# Interface mutations in a minibinder against a Rab-3A guanine nucleotide exchange factor-like protein

Target, from the Clupeocephala protein guanine nucleotide exchange factor for Rab-3A-like: LLLLDSVLFAEFLSWKEAPSLDRSSAFISRVYREDIGPCLSFTCSELSQSVQCAVENNSLTIEPVAMSSLHTVKALECGGPNKCALSGMSRPCRHRIKLGDKENYYYISPSSRARITAVCNFFTYI

Starting minibinder, 94 residues: SKEEEEELTMLIFMLMRLKLRAYRMIKVYKQRGENKKYNKTAKKIKKDAKNVLKKLRKDGFKVTEKQLELIDDYMEEIEFILDKPEEFLEKQNQ

Backbone model:
Amino acid sequence: LLLLDSVLFAEFLSWKEAPSLDRSSAFISRVYREDIGPCLSFTCSELSQSVQCAVENNSLTIEPVAMSSLHTVKALECGGPNKCALSGMSRPCRHRIKLGDKENYYYISPSSRARITAVCNFFTYI
Amino acid sequence: SKEEEEELTMLIFMLMRLKLRAYRMIKVYKQRGENKKYNKTAKKIKKDAKNVLKKLRKDGFKVTEKQLELIDDYMEEIEFILDKPEEFLEKQNQ
């Protein structure tokens, strides 16, 4: 939002002295508010919050769905091979996510997967 | 120098943040298409990314080959998503 380089740079330097993903730092808090949160804001707001928590806790897994199981949707699976659980739109969904230790799987579209992966890659890099 | 390394790292982070903003624009595109607001925001993101790139090209930075690849990939990705969102989405299906 603001490219007031001195403030943003000071927040970054303060964070770099003790790097963590904790939202208590000004740097991470701003990045979350301005970039990560909006990127992970999907149509299903309740699931979006769960995804955000799982990414923060490094407990989100993304896995491909085997072709042999694409037509079988179990009771603990949300969305489906042609319906994204996050956007609610009818899309081919070749991946599903699991949030922490919960047994539920959520089918996700390529665009939802791309957005989640982009955020996960950001956290891995920093 | 330490200051140069810190500034380089911050600039790469700013580019990564702009990439996240480009990914958010996929949602905007799907909701409302490439209307005036989409085009204005996309132009701003691209301009900000080009400005970061200009700062990264200033003398004094010791940019590794890995960092250079990352910067180039981020710039290409930002522009692809914003300029050709349907093509980007088709590629994600493959």

The site is mostly helical. Target Leu8, Phe9, Phe12, Trp15, Phe27, Phe122, Tyr125 and Ile126 form a hydrophobic patch at one end. The acidic target pair Glu34 and Asp35 lies midway, near Ala118 and Val119, and target Pro110 to Arg115 make up the other end. Binder helix 1 spans all three regions, with support from helices 3 and 4.

All structures and changes in binding described here are computational predictions, and none has been confirmed by measurement. Each mutant is made from, and compared with, the best design so far, called the incumbent. Residues belong to the binder unless identified as the target's.

## 1. Lys19→Asn

The Lys19→Asn mutant's predicted affinity for the target increases. Lys19, in helix 1, has no stable partner, and asparagine only grazes target Ala118. Elsewhere, Met14 gains target Leu2, Arg17 gains target Phe122, and Gln92 replaces Asn93 against target Pro110, so the benefit may be indirect. This mutant becomes the incumbent.

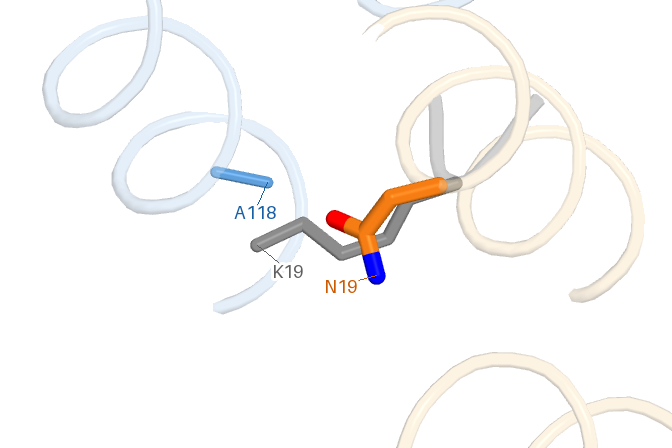
Lys19→Asn beside target Ala118, with the old side chain gray, the new one orange and the target blue. Throughout, dashed lines are the polar contacts of just the one model drawn; the text goes by what most predictions agree on, which may be fewer bonds.

## 2. Thr9→Ile and Phe13→Ile

If Thr9→Ile and Phe13→Ile are introduced, binding is predicted to stay about the same. Both helix 1 positions face the hydrophobic patch, and position 9 still rests on target Phe12. Ile13 keeps target Phe12, Tyr125 and Ile126 but exchanges target Trp15 and Phe27 for Phe122. The mutations could each be neutral or could offset one another. Neither is kept.

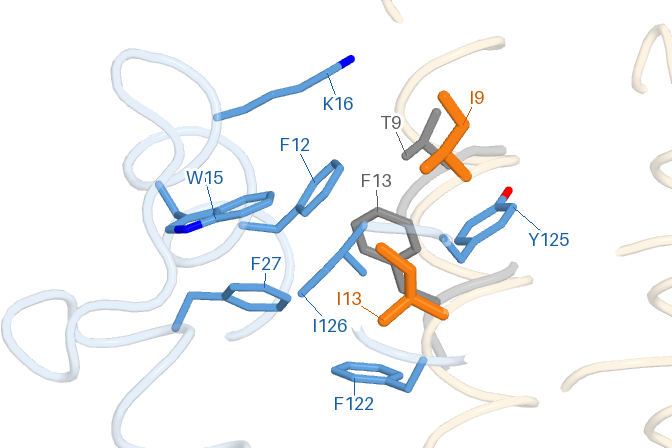
Thr9→Ile and Phe13→Ile with target Phe12, Trp15, Phe27, Phe122 and Tyr125.

## 3. Met10→Glu and Lys27→Leu

Predicted affinity for Met10→Glu with Lys27→Leu is compromised. Met10 lies against target Leu8, Phe9 and Phe12, of which glutamate retains only Phe9. Farther along helix 1, Leu27 still touches target Arg115 but cannot make lysine's hydrogen bond to the backbone of target Ser41. A charge in the hydrophobic patch is a plausible cost, although it is not tested alone. The incumbent stands.

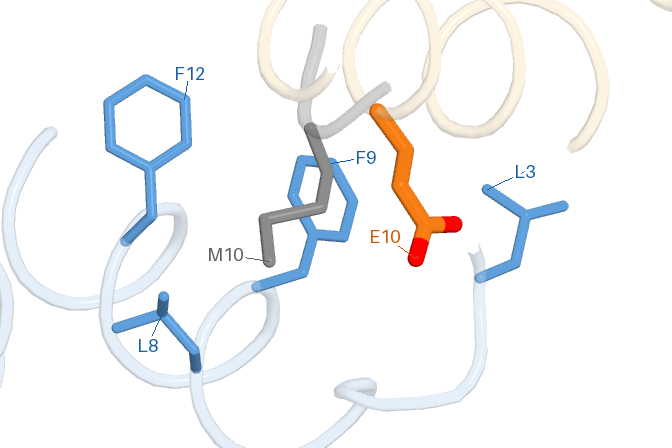
Met10→Glu with target Leu3, Leu8, Phe9 and Phe12.

## 4. Arg17→Met and Gln92→Phe

The computed affinity of the Arg17→Met, Gln92→Phe mutant decreases sharply. Arg17, midway along helix 1, forms salt bridges with target Glu34 and Asp35, whereas methionine offers only nonpolar contact with target Leu8 and Phe122. In helix 4, Phe92 leaves target Pro110 and lies against target Arg113, Ala114 and Thr117. The binder also shifts on the site. The lost charge pairing may be responsible, but either mutation could contribute, and both are discarded.

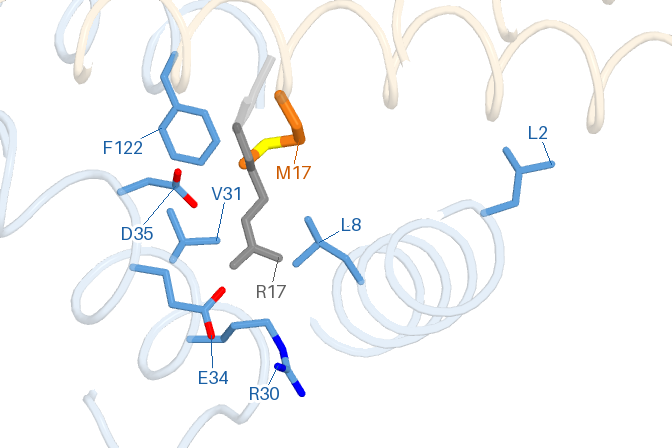
Arg17→Met with target Leu8, Val31, Glu34, Asp35 and Phe122.

## 5. Phe13→Leu

If Phe13→Leu is introduced, binding is expected to be impaired. Leucine gains target Phe122 but no longer reaches target Trp15 or Phe27, suggesting that the aromatic ring fills this pocket better. Isoleucine loses the same contacts without penalty in mutant 2, so side-chain shape or the accompanying Ile9 may also matter. Phe13 stays.

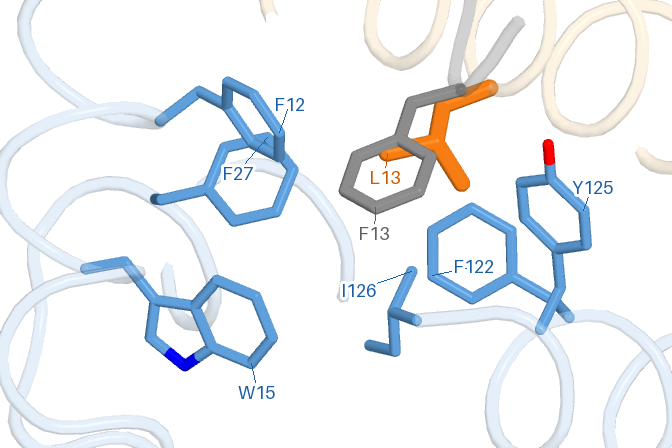
Phe13→Leu among target Phe12, Trp15, Phe27, Phe122, Tyr125 and Ile126.

## 6. Glu6→Trp and Arg17→Tyr

Modelled affinity for Glu6→Trp with Arg17→Tyr is severely compromised. Near the start of helix 1, position 6 trades target Leu13 and Lys16 for Pro19. Tyr17 hydrogen-bonds to target Asp35 but cannot replace the salt bridges, and the binder is displaced. Both mutants lacking Arg17 fare badly, which points to its charge without isolating it. The incumbent is unchanged.

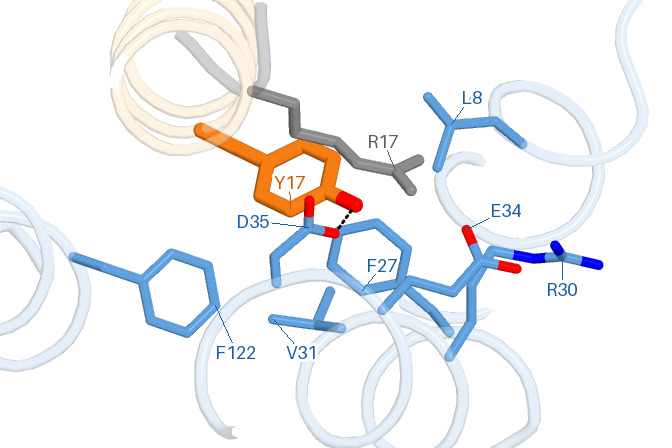
Arg17→Tyr with target Leu8, Val31, Glu34 and Asp35.

## 7. Met10→Val

The Met10→Val mutant's predicted affinity decreases. Valine holds target Phe9 and Phe12 but falls short of target Leu8, as glutamate does in mutant 3. The position therefore appears to need length as well as hydrophobicity, and β-branched valine is also less suited to a helix. Met10 is retained.

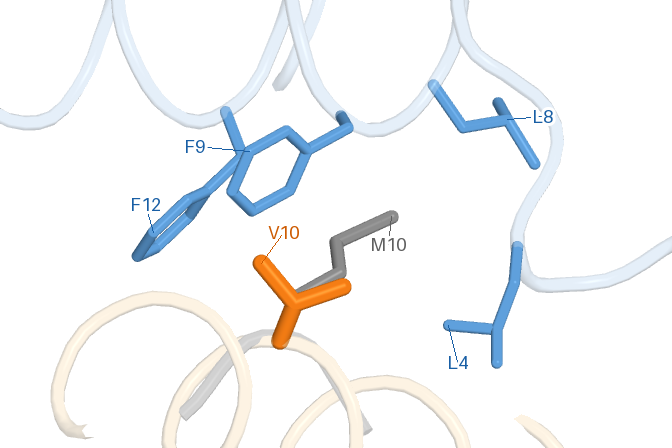
Met10→Val with target Leu4, Leu8, Phe9 and Phe12.

## 8. Phe13→Met and Val52→Gln

With Phe13→Met and Val52→Gln introduced, the prediction is weaker binding. Methionine preserves the ring's contacts except that with target Trp15. Position 52, in helix 2, has no persistent target contact before or after. Poorer filling of the pocket would agree with mutant 5, but an effect of Gln52 on the binder's fold cannot be excluded. Neither mutation is carried forward.

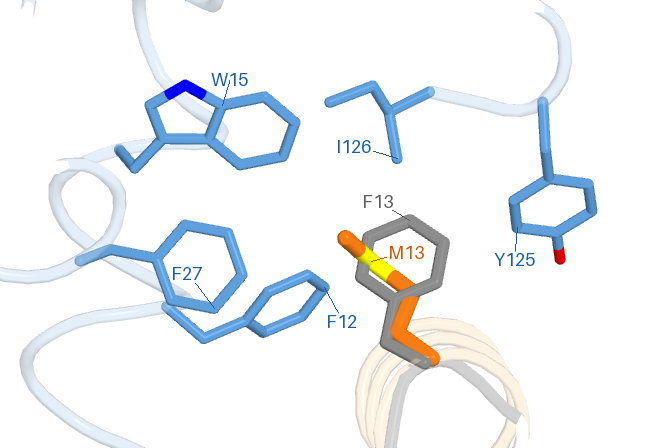
Phe13→Met among target Phe12, Trp15, Phe27, Tyr125 and Ile126.

## 9. Gln92→Glu

Computed affinity for Gln92→Glu is compromised. Glutamine sits against target Pro110 and Ala114 and hydrogen-bonds to target Arg113. Glutamate forms a salt bridge with that arginine but gives up the packing. The new ion pair may not repay the lost contact and the cost of desolvating a carboxylate. Gln92 stays.

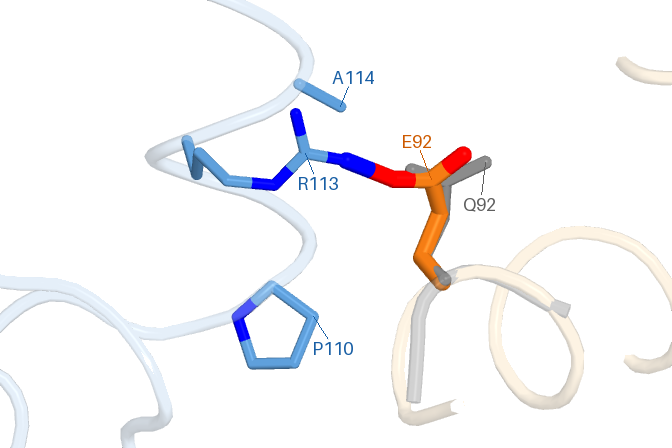
Gln92→Glu with target Pro110, Arg113 and Ala114.

## 10. Tyr23→Leu and Lys27→Asp

The predicted affinity of the Tyr23→Leu, Lys27→Asp mutant increases. Lys27 places a positive charge beside target Arg115, and aspartate turns that repulsion into a salt bridge while giving up the hydrogen bond to target Ser41. One helical turn away, Leu23 keeps target Ala114 and Arg115 but releases target Ala118. Leu20 and Arg24 also gain target Cys39. Charge reversal is an appealing explanation, though its share cannot be separated from that of Leu23. Both mutations join Asn19 in the new incumbent.

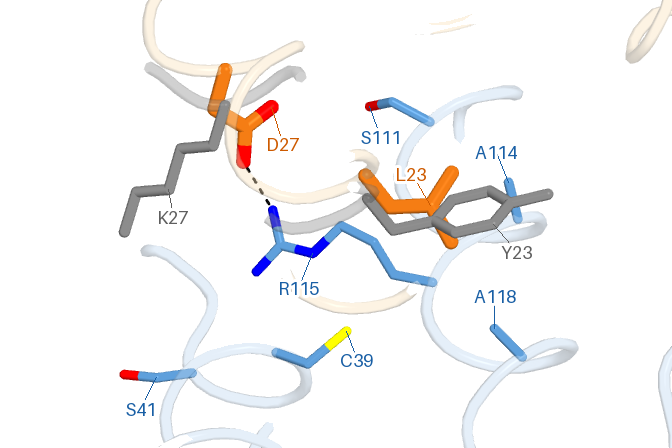
Tyr23→Leu and Lys27→Asp with target Cys39, Ser41, Ala114, Arg115 and Ala118.

## 11. Leu23→Trp and Arg24→Tyr

If Leu23→Trp and Arg24→Tyr are introduced, predicted binding is greatly impaired. Trp23 adds target Ser111 to leucine's contacts, and its neighbour Tyr24 meets target Pro38 and Cys39 as arginine does. These local contacts do not explain the drop. However, Phe88 loses target Ala114 and Leu89 loses target Pro110, so the added bulk may unseat helix 4. The incumbent stands.

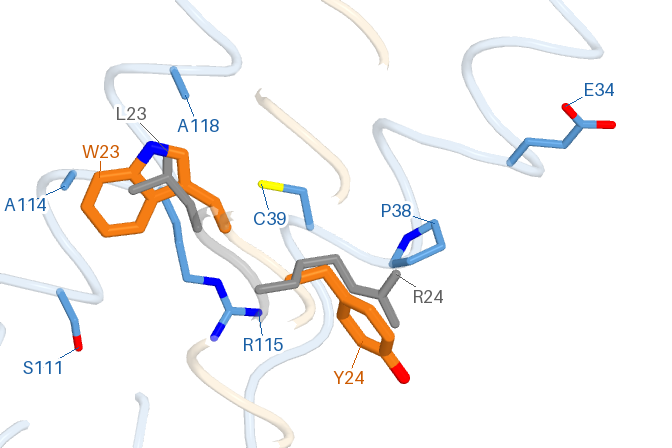
Leu23→Trp and Arg24→Tyr with target Pro38, Cys39, Ser111, Ala114 and Arg115.

## 12. Arg21→Glu

Modelled affinity for Arg21→Glu is essentially unaltered. Arg21, one turn from Arg17, also forms salt bridges with target Glu34 and Asp35, whereas glutamate makes no lasting contact. These bridges seem dispensable, perhaps because Arg17 still pairs with both acids. The mutation is not adopted.

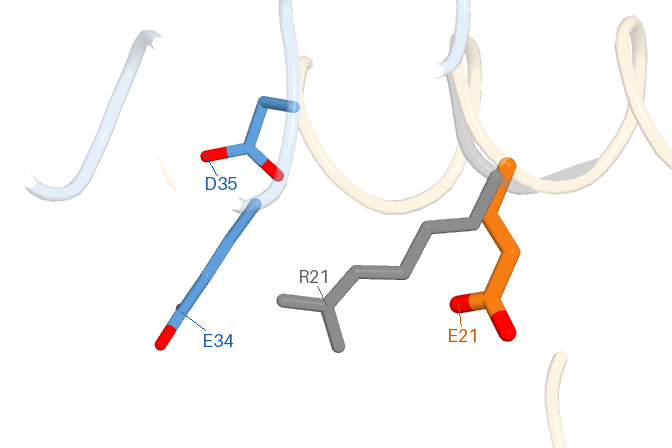
Arg21→Glu with target Glu34 and Asp35.

## 13. Arg24→Glu and Leu70→Ala

The predicted affinity of the Arg24→Glu, Leu70→Ala mutant is maintained. Glu24 keeps target Pro38 but loses target Cys39, and in helix 3, Ala70 is too short to reach target Tyr125. Neither lost contact appears essential, although a new backbone hydrogen bond from Thr9 to target Tyr125 may compensate. The incumbent is retained.

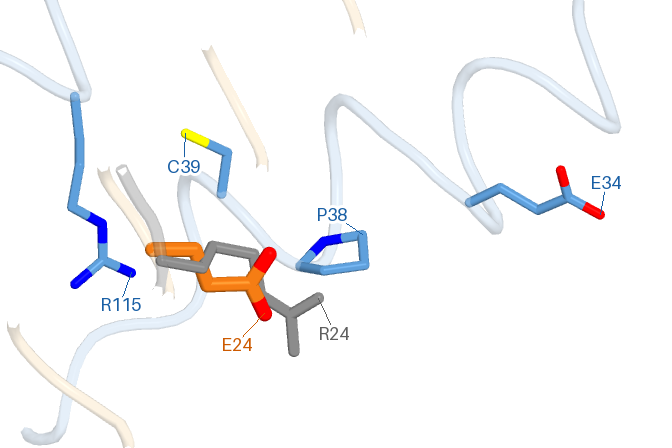
Arg24→Glu with target Glu34, Pro38, Cys39 and Arg115.

## 14. Leu20→Asp and Leu23→Glu

Introducing Leu20→Asp and Leu23→Glu is expected to impair binding severely. Leu20 sits at the centre of the site, among target Asp35, Cys39, Ala118 and Val119. Aspartate touches target Ala118 and Phe122 but brings a negative charge close to target Asp35. Glu23 loses target Arg115 and scarcely reaches target Ala114, and the binder changes position. Repulsion and lost hydrophobic packing probably both contribute. Both leucines stay.

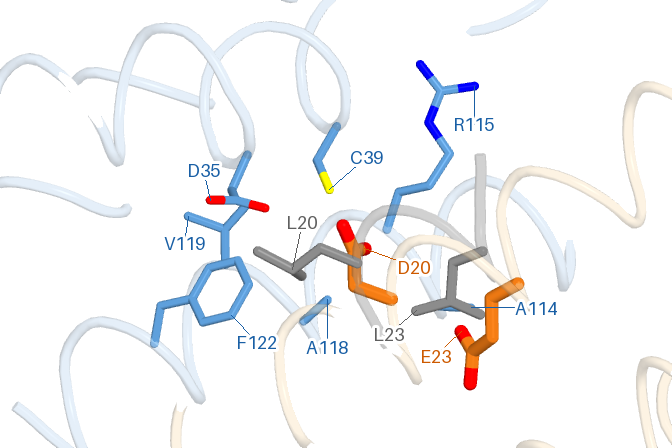
Leu20→Asp and Leu23→Glu with target Asp35, Ala114, Arg115, Ala118 and Val119.

## 15. Leu70→Met

Computed affinity for Leu70→Met is about the same. Methionine rests on target Tyr125 just as leucine does, with no changes elsewhere. Together with mutant 13, this suggests a tolerant supporting position. Leu70 is kept.

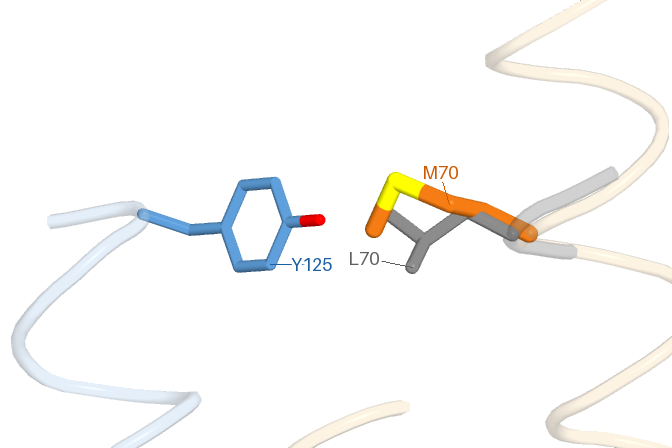
Leu70→Met beside target Tyr125.

## 16. Gln92→Asn

The Gln92→Asn mutant's predicted affinity is maintained. The shorter amide loses target Pro110 but preserves the backbone hydrogen bond to target Arg113. Glutamate's penalty in mutant 9 may therefore owe more to its charge than to losing the proline, although the incumbents differ. Gln92 remains.

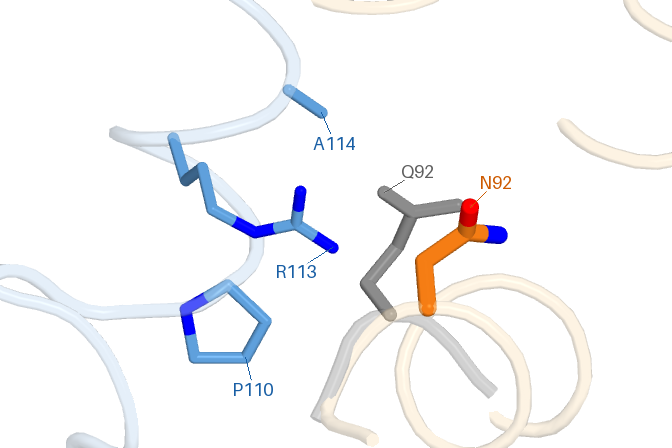
Gln92→Asn with target Pro110, Arg113 and Ala114.

## 17. Leu23→Met

If Leu23→Met is introduced, no appreciable change in binding is predicted. Methionine keeps target Ala114 and Arg115 and also reaches target Ala118, without evident benefit. Either medium-sized nonpolar side chain seems to suit this surface, and the incumbent stands.

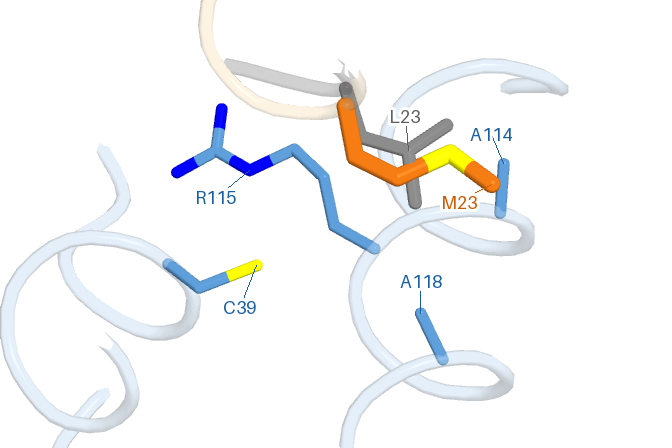
Leu23→Met with target Cys39, Ala114, Arg115 and Ala118.

## Final design

The best design is mutant 10, which carries Lys19→Asn, Tyr23→Leu and Lys27→Asp. It is predicted to bind far better than the starting design, and its interface is modelled with confidence.

Final sequence: SKEEEEELTMLIFMLMRLNLRALRMIDVYKQRGENKKYNKTAKKIKKDAKNVLKKLRKDGFKVTEKQLELIDDYMEEIEFILDKPEEFLEKQNQ

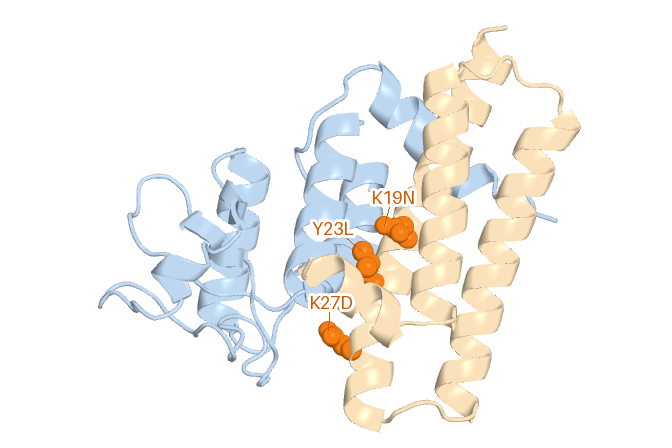
The final complex, with the target pale blue, the binder pale orange and side chains that differ from the start as orange spheres.

## What the target wants from a binder

The predictions favor an interface carried by helix 1, with side chains matched to each region. At the hydrophobic patch, they favor long, nonpolar Met10 and aromatic Phe13, although Ile13 is tolerated alongside Ile9. Midway, they favor positive Arg17 against target Glu34 and Asp35, nonpolar Leu20 against target Ala118 and Val119, and neutral Asn19 over lysine. At the far end, they favor leucine or methionine at 23, an acid at 27 opposite target Arg115, and a neutral amide at 92 in helix 4. The evidence for positions 17, 20 and 27 comes only from double mutants.

Positions 21 and 70 appear permissive, and position 24 accepts glutamate. The predictions disfavor valine at 10, leucine at 13 and glutamate at 92, each tested alone. The largest predicted losses come from double mutants that remove Arg17, place bulky aromatics at 23 and 24, or put acids at 20 and 23.